# Fitting a helical minibinder to a PIN-family protein

A surface that mixes exposed hydrocarbon with charges of both signs asks two things of a partner: to cover the nonpolar patches, and to avoid stranding the polar groups beside them. The target here, a putative PIN-family toxin component of a toxin-antitoxin system from Candidatus Roizmanbacteria, presented such a site, built from helices and loops.

Target sequence: MIKVVLDTNIIVSAIVFGGKPRDIIYLIQEGKVQAFVSSFILYELKEVLTKKFNFNDEKLSEVEDLINKNFVSVSPKDSLKMIKSYPIDNKILEVAVESKADYLITGDKKHILPLKKIRKTKIVLAEEFLLTIKKGRSL

Starting 92-residue binder: QKKIELSELSEEEIIEIFEKLMGLIEELKEELKEARKKEKKSKGKDKKLKEEIEEIKRELEQLINLAEIYFEENDGSSEEYKELLYEYREKI

Modelled complex:
């Protein structure tokens, strides 16, 4: 089964706007893709939804239930220092490494996407990931 | 299996949320501008102010990245917003 990590903004976009990020959530709910999360990602997600999008406690509970039912929680043991200009983004990379994810799905074209890869984890946009799954495995 | 509990948002609701996002981006841009004025007056000696500036930059970049994800779902009809976000990012 394909293993993925979604950065916080991909999850926020799936919840708030829909689109290709939401299509990835549907694949996770269908059991076609295995997704991983950390307490850091969940905390950041709830902070953004509350402070920026005014989600109330009921809406936050629904989001938390969705994550708890469909994502596997991991607790990264090692700190990474790959991103110097914005160290907090290393927390996302730590999840990908700990979960041994095949893909890290991000919209961060400045700090995360340019890395292209961390260990065996490929770093891609949501559209790139969906195209890969649609084409299947080759070679 | 159970779908996402959050109901599908109407087009009007999505536009309203997006306009709020753009408003937050503008607010953070103004906060950054004001914090940089204070830093210039302190001649770089205020450590808490430097930390505040970095936090505002982090939040601003996060919201710009989120808006860019939204625009990738909407084609050329959003070119004006793409140009605006590019200009905002350049001012970070």
């Amino acid at each position: 089964m394909i293993k993925v990590v979604l950065d916080t903004n991909i999850i926020v976009s799936a919840i708030v706007f829909g689109g290709k990020p939401r299509d990835i959530i549907y694949l996770i709910q269908e059991g076609k893709v295995q997704a991983f999360v950390s307490s850091f990602i969940l905390y950041e997600l709830k902070e953004v939804l509350t402070k920026k999008f005014n989600f109330n406690d009921e809406k936050l509970s629904e989001v938390e239930d969705l994550i708890n039912k469909n994502f596997v929680s991991v607790s990264p043991k090692d700190s990474l220092k790959m991103i110097k200009s914005y160290p907090i983004d290393n927390k996302i990379l730590e999840v990908a490494v700990e979960s041994k994810a095949d893909y890290l799905i991000t919209g961060d074209k400045k700090h995360i996407l340019p890395l292209k890869k961390i260990r065996k984890t490929k770093i891609v946009l949501a559209e790139e990931f969906l195209l890969t799954i649609k084409k299947g495995r080759s070679l | 299996q159970k779908k996402i509990e959050l109901s599908e948002l109407s087009e009007e609701e999505i536009i309203e949320i997006f306009e709020k996002l753009m408003g937050l981006i503008e607010e953070l841009k103004e906060e950054l501008k004001e914090a940089r004025k204070k830093e210039k007056k302190s001649k770089g000696k205020d450590k808490k102010l430097k930390e505040e500036i970095e936090e505002i930059k982090r939040e601003l970049e996060q919201l710009i990245n989120l808006a860019e994800i939204y625009f990738e779902e909407n084609d050329g009809s959003s070119e004006e917003y793409k140009e605006l976000l590019y200009e905002y990012r350049e001012k970070i």

All structures and effects below were computed, and none was confirmed by experiment. Each mutant was made from, and compared with, the working design, the best one up to that point.

## Lys20Gln/Glu72Arg

Binder Lys20, on the first helix, only grazed target Lys52, Phe53 and Asn54, while Glu72, on the second, formed a salt bridge with target Lys109. Predicted affinity was essentially unchanged, and neither edit was kept. Gln20 found no lasting contact, and Arg72 lay against target Leu125 and the like-charged Lys109. The original ion pair seemed dispensable.

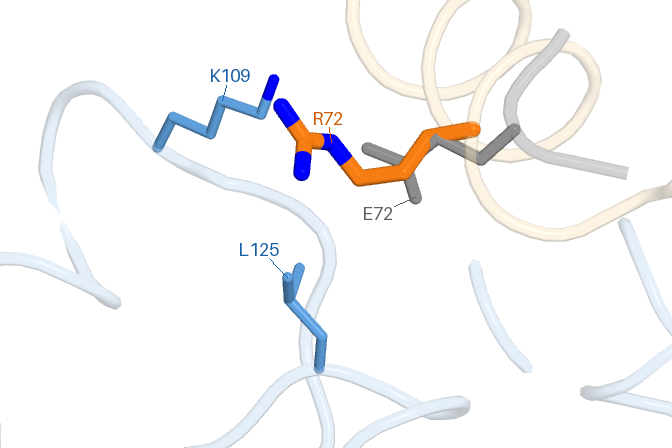
Glu72Arg beside target Lys109 and Leu125, with the old side chain gray, the new one orange and target residues blue. Each close-up shows one of several predicted models, with close polar atoms joined by dashes; the text counts only contacts that most of the models share.

## Leu66Trp

Binder Leu66, on the second helix, nestled among target Asn9, Val12, Ser13, Phe17 and Phe53. Tryptophan was predicted to weaken binding and was rejected. It reached target Val48 and Lys52 but left Ser13 and Phe17, and binder Gln62 lost its backbone hydrogen bond to target Asn9. The indole was probably too bulky for leucine's place.

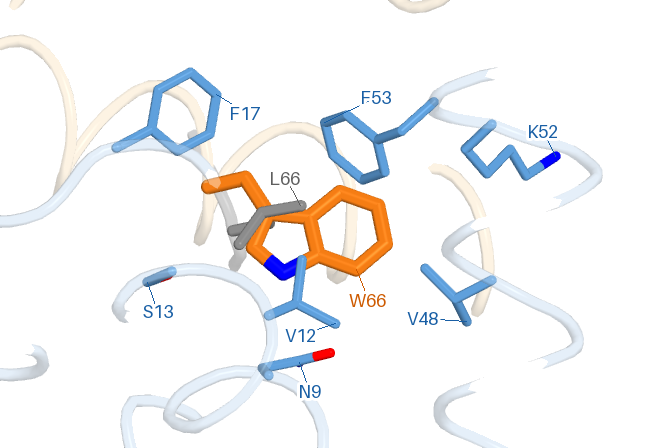
Leu66Trp among target Val12, Ser13, Phe17, Val48, Lys52 and Phe53.

## Ile17Glu

Binder Ile17, on the first helix, rested on target Val16, Phe17 and Phe53. The mutant was expected to be a much stronger binder and became the working design. Glu17 retained only Val16, while binder Ile14 gained target Phe17 and binder Ile69 gained target Ile10. Binder Glu73 lost its salt bridge to target Lys20. The helices may have settled more favorably, but these contacts do not readily explain so large a gain.

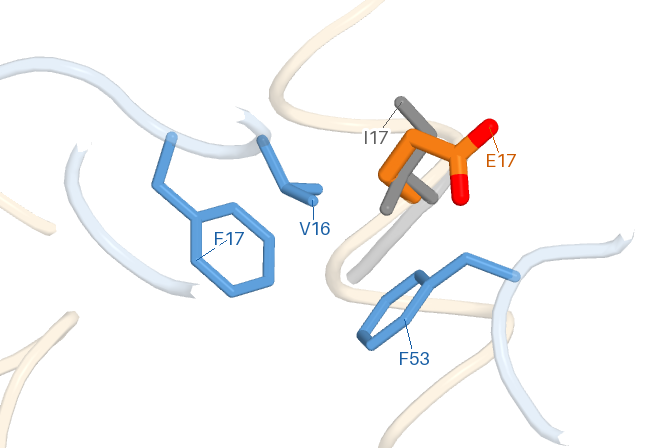
Ile17Glu near target Val16, Phe17 and Phe53.

## Arg58Tyr/Glu61Lys

On the second helix, binder Arg58 lay against target Tyr86 with a backbone hydrogen bond, and Glu61 paired with target Lys110. Predicted affinity increased, and both edits entered the working design.

Tyr58 hydrogen-bonded to target Glu44 and packed against it, Tyr86 and Ile88. Lys61 touched Tyr86 and formed salt bridges with target Asp89 and Asp108. Binder Asn65 also gained a hydrogen bond to Asp108, and the Glu73 salt bridge returned. An aromatic ring and a cation plausibly suited this partly nonpolar, acidic patch, although this mutant could not divide the credit.

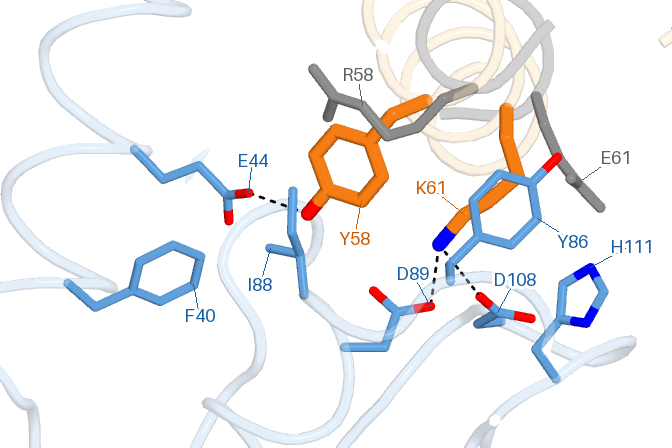
Arg58Tyr/Glu61Lys with target Glu44, Tyr86, Ile88, Asp89 and Asp108.

## Glu73Asp

Binder Glu73 touched target Lys20 and Pro21, engaging both the charge and the backbone of the lysine. Shortening it was computed to be neutral, so the working design stood. Asp73 preserved both polar interactions and traded Pro21 for target Gly19, suggesting that either acid could reach.

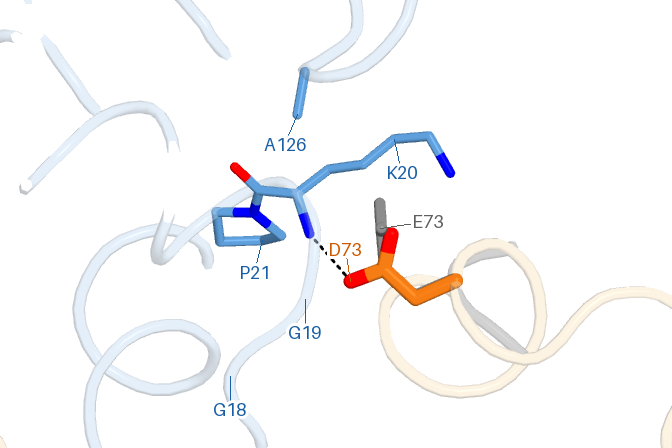
Glu73Asp beside target Gly19, Lys20 and Pro21.

## Leu63Phe

Binder Leu63, on the second helix, made only marginal contact with target Lys52. The edit was computed to be unfavorable and was dropped. Phe63 did lie more fully against Lys52, so added contact was no guarantee of improvement. The contacts left the penalty unexplained.

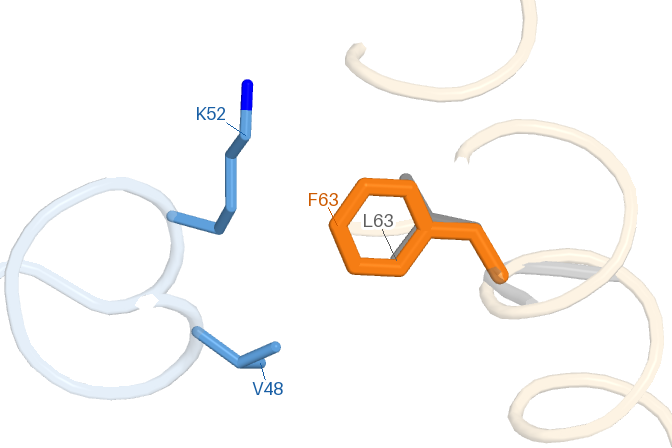
Leu63Phe near target Val48 and Lys52.

## Asn65Phe/Glu73Phe

Binder Asn65 hydrogen-bonded to target Asp108, and Glu73 held target Lys20. With both made aromatic, predicted affinity decreased, and the pair was discarded. Phe65 spread over target Gly107, Asp108, Lys110 and His111, and Phe73 over Lys20, Pro21, Ala126 and Glu127. Covering charged groups while removing their polar partners was a likely cost, though neither edit was isolated.

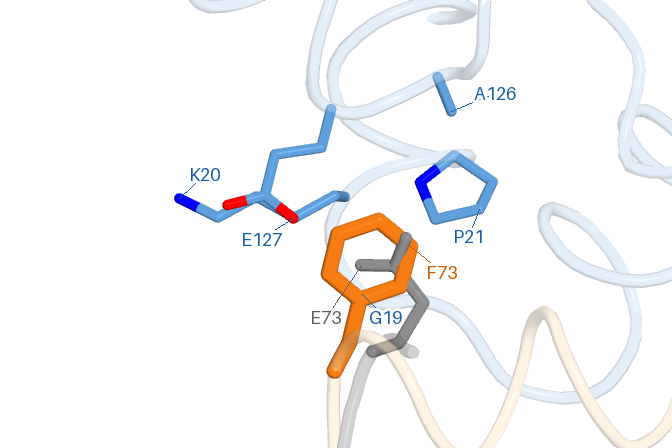
Glu73Phe with target Lys20, Pro21, Ala126 and Glu127.

## Tyr58Arg/Glu73Asp

Binder Tyr58 spanned target Glu44, Tyr86 and Ile88, while Glu73 paired with target Lys20. This mutant was expected to be a weaker binder and was set aside. Arg58 touched only Ile88, whereas Asp73 maintained the polar links to Lys20. Because Glu73Asp alone had been neutral, the loss pointed to the tyrosine, presumably its ring packing and hydrogen bond.

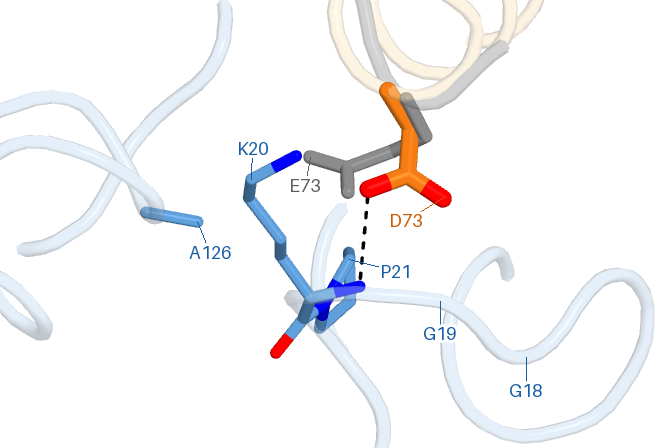
Glu73Asp, from the mutant also carrying Tyr58Arg, near target Gly19, Lys20 and Pro21.

## Ser7Gly/Glu73Asp

Ser7, in the binder's N-terminal loop, made a backbone hydrogen bond to target Arg22, and Glu73 engaged target Lys20. Predicted affinity held about level, and the edits were not adopted. Gly7 kept its bond. Asp73 kept the salt bridge but lost the hydrogen bond to the Lys20 backbone, apparently at little cost.

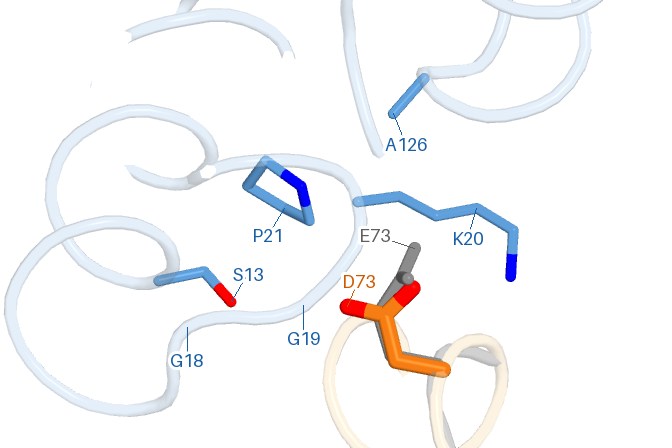
Glu73Asp, from the mutant also carrying Ser7Gly, beside target Gly19, Lys20 and Pro21.

## Ser7Gly

Here binder Ser7, with its backbone link to target Arg22, was edited alone. No appreciable change in binding was predicted, and serine stayed. The link survived in Gly7, as befits an interaction that needs no side chain.

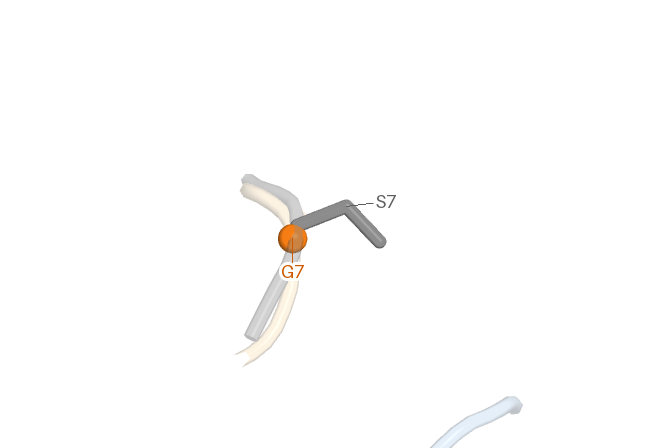
Ser7Gly, with no target residue close enough to be drawn.

## Lys2Ser/Leu6Ile

In the same loop, binder Lys2 brushed target Lys69, and Leu6 lay on target Arg22, Ile25 and Leu66. The pair was computed to make little difference and was not retained. Ser2 had no persistent partner, while Ile6 touched the target's Ile15 and Leu66. The loop seemed able to accommodate either aliphatic shape.

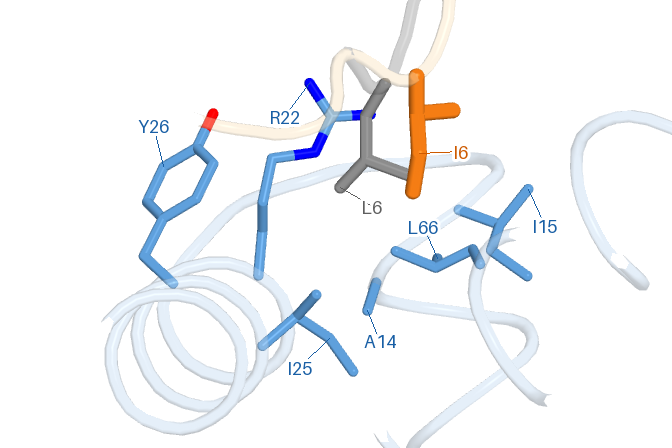
Leu6Ile among target Ile15, Arg22, Ile25 and Leu66.

## Leu66Ala

The binder's own Leu66 occupied the patch formed by target Asn9, Val12, Ser13, Phe17 and Phe53. Alanine was predicted to weaken binding sharply and was rejected. No reliable bound arrangement emerged, so new contacts could not be assigned. Together with the tryptophan result, this suggested an anchor that needed a side chain of intermediate size.

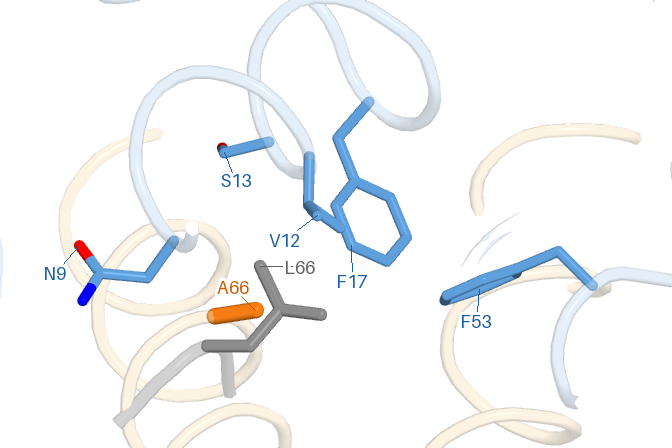
Leu66Ala with target Asn9, Val12, Ser13, Phe17 and Phe53.

## Phe18Leu

Binder Phe18, on the first helix, scarcely met target Phe17. The mutant was expected to bind about as well, leaving the working design in place. Leu18 was equally peripheral, so the ring had probably offered the interface little.

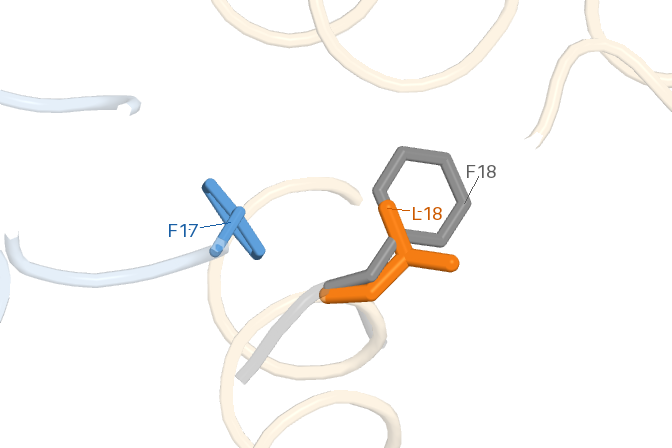
Phe18Leu near target Phe17.

## Leu24Asp/Ile92Glu

Binder Leu24, on the first helix, leaned on target Lys52, and the C-terminal Ile92 skimmed target Tyr86. Introducing the two acids was computed to be unfavorable, and neither was kept. Asp24 hardly reached Lys52 and formed no salt bridge, while Glu92 had no stable contact. Lost packing along the lysine's hydrocarbon stem may have mattered, but the edits were not separated.

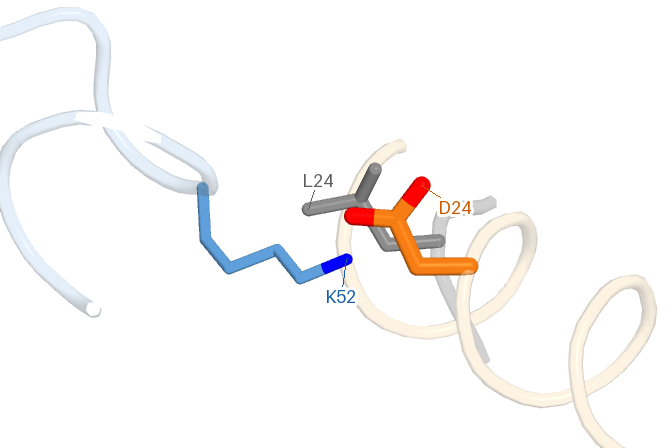
Leu24Asp beside target Lys52.

## Leu9Gln

Leu9, in the binder's N-terminal loop, contacted target Phe17 and Arg22. Predicted affinity stayed much the same, and the edit was not carried forward. Gln9 only grazed target Ile15, Val16 and Arg22, implying that the leucine's packing was not essential.

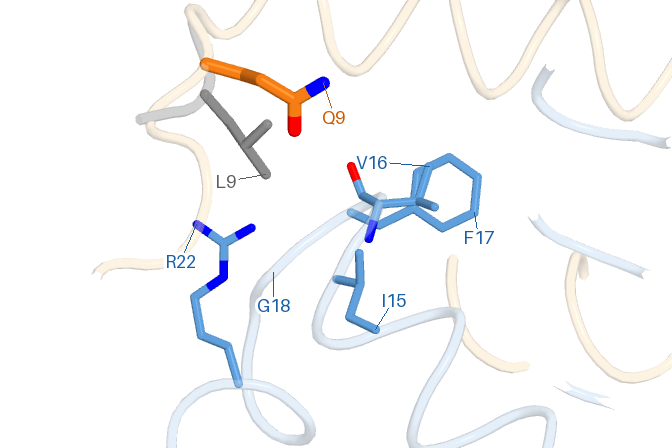
Leu9Gln near target Ile15, Val16, Phe17 and Arg22.

## Tyr70His/Glu73Met

On the second helix, binder Tyr70 lay against target Phe17, and Glu73 was tied to target Lys20. Predicted affinity decreased steeply, and the mutant was discarded. The binder shifted on the target. His70 still touched Phe17, but Met73 left Lys20 to lie along target Phe17, Gly18, Gly19 and Pro21, and binder Leu6 and Ser7 lost target Arg22. A smaller ring, the missing acid, or both could have unsettled the fit.

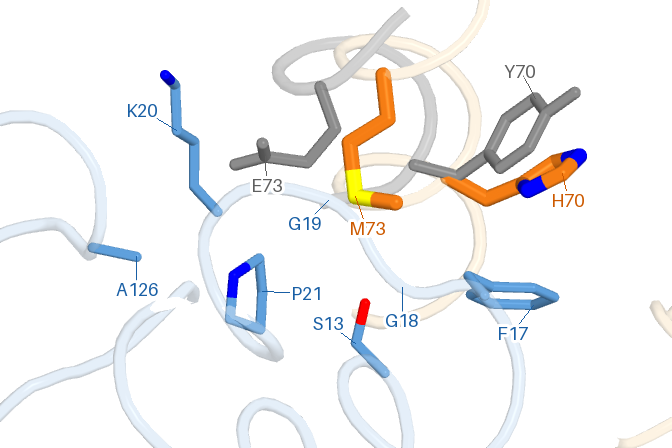
Tyr70His/Glu73Met with target Phe17, Gly18, Gly19, Lys20 and Pro21.

## The final design and what the site favors

The best design was Ile17Glu/Arg58Tyr/Glu61Lys. It had a confidently modelled interface and was expected to be a much stronger binder than the start.

Final sequence: QKKIELSELSEEEIIEEFEKLMGLIEELKEELKEARKKEKKSKGKDKKLKEEIEEIKYELKQLINLAEIYFEENDGSSEEYKELLYEYREKI

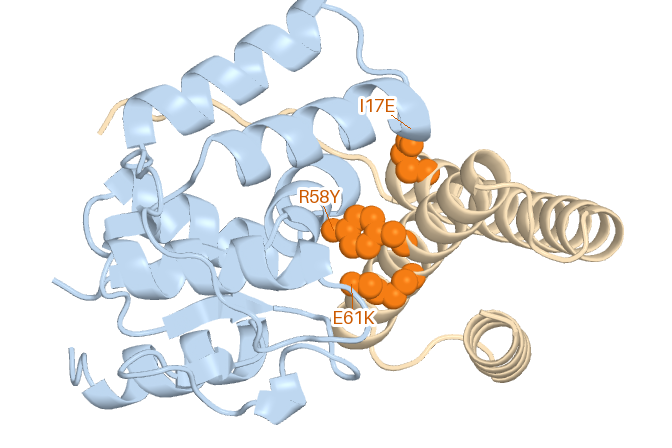
The final complex, with the target pale blue, the binder pale orange and the side chains that differ from the start as orange spheres.

The predictions favored a medium-sized aliphatic anchor, leucine, at binder position 66, against target Val12, Phe17 and Phe53. They preferred tyrosine to arginine at 58, beside target Glu44, Tyr86 and Ile88, and supported lysine at 61, facing Asp89 and Asp108, though only as part of a pair. Glutamate was strongly preferred to isoleucine at 17, for unclear reasons.

Either acid served at binder position 73, and the N-terminal loop and position 18 tolerated the edits tried. Paired edits gave more tentative support for keeping Leu24, Asn65 and Tyr70. The predictions argued against alanine or tryptophan at 66, phenylalanine at 63, and combinations that replaced polar partners of the target's charged residues with nonpolar side chains.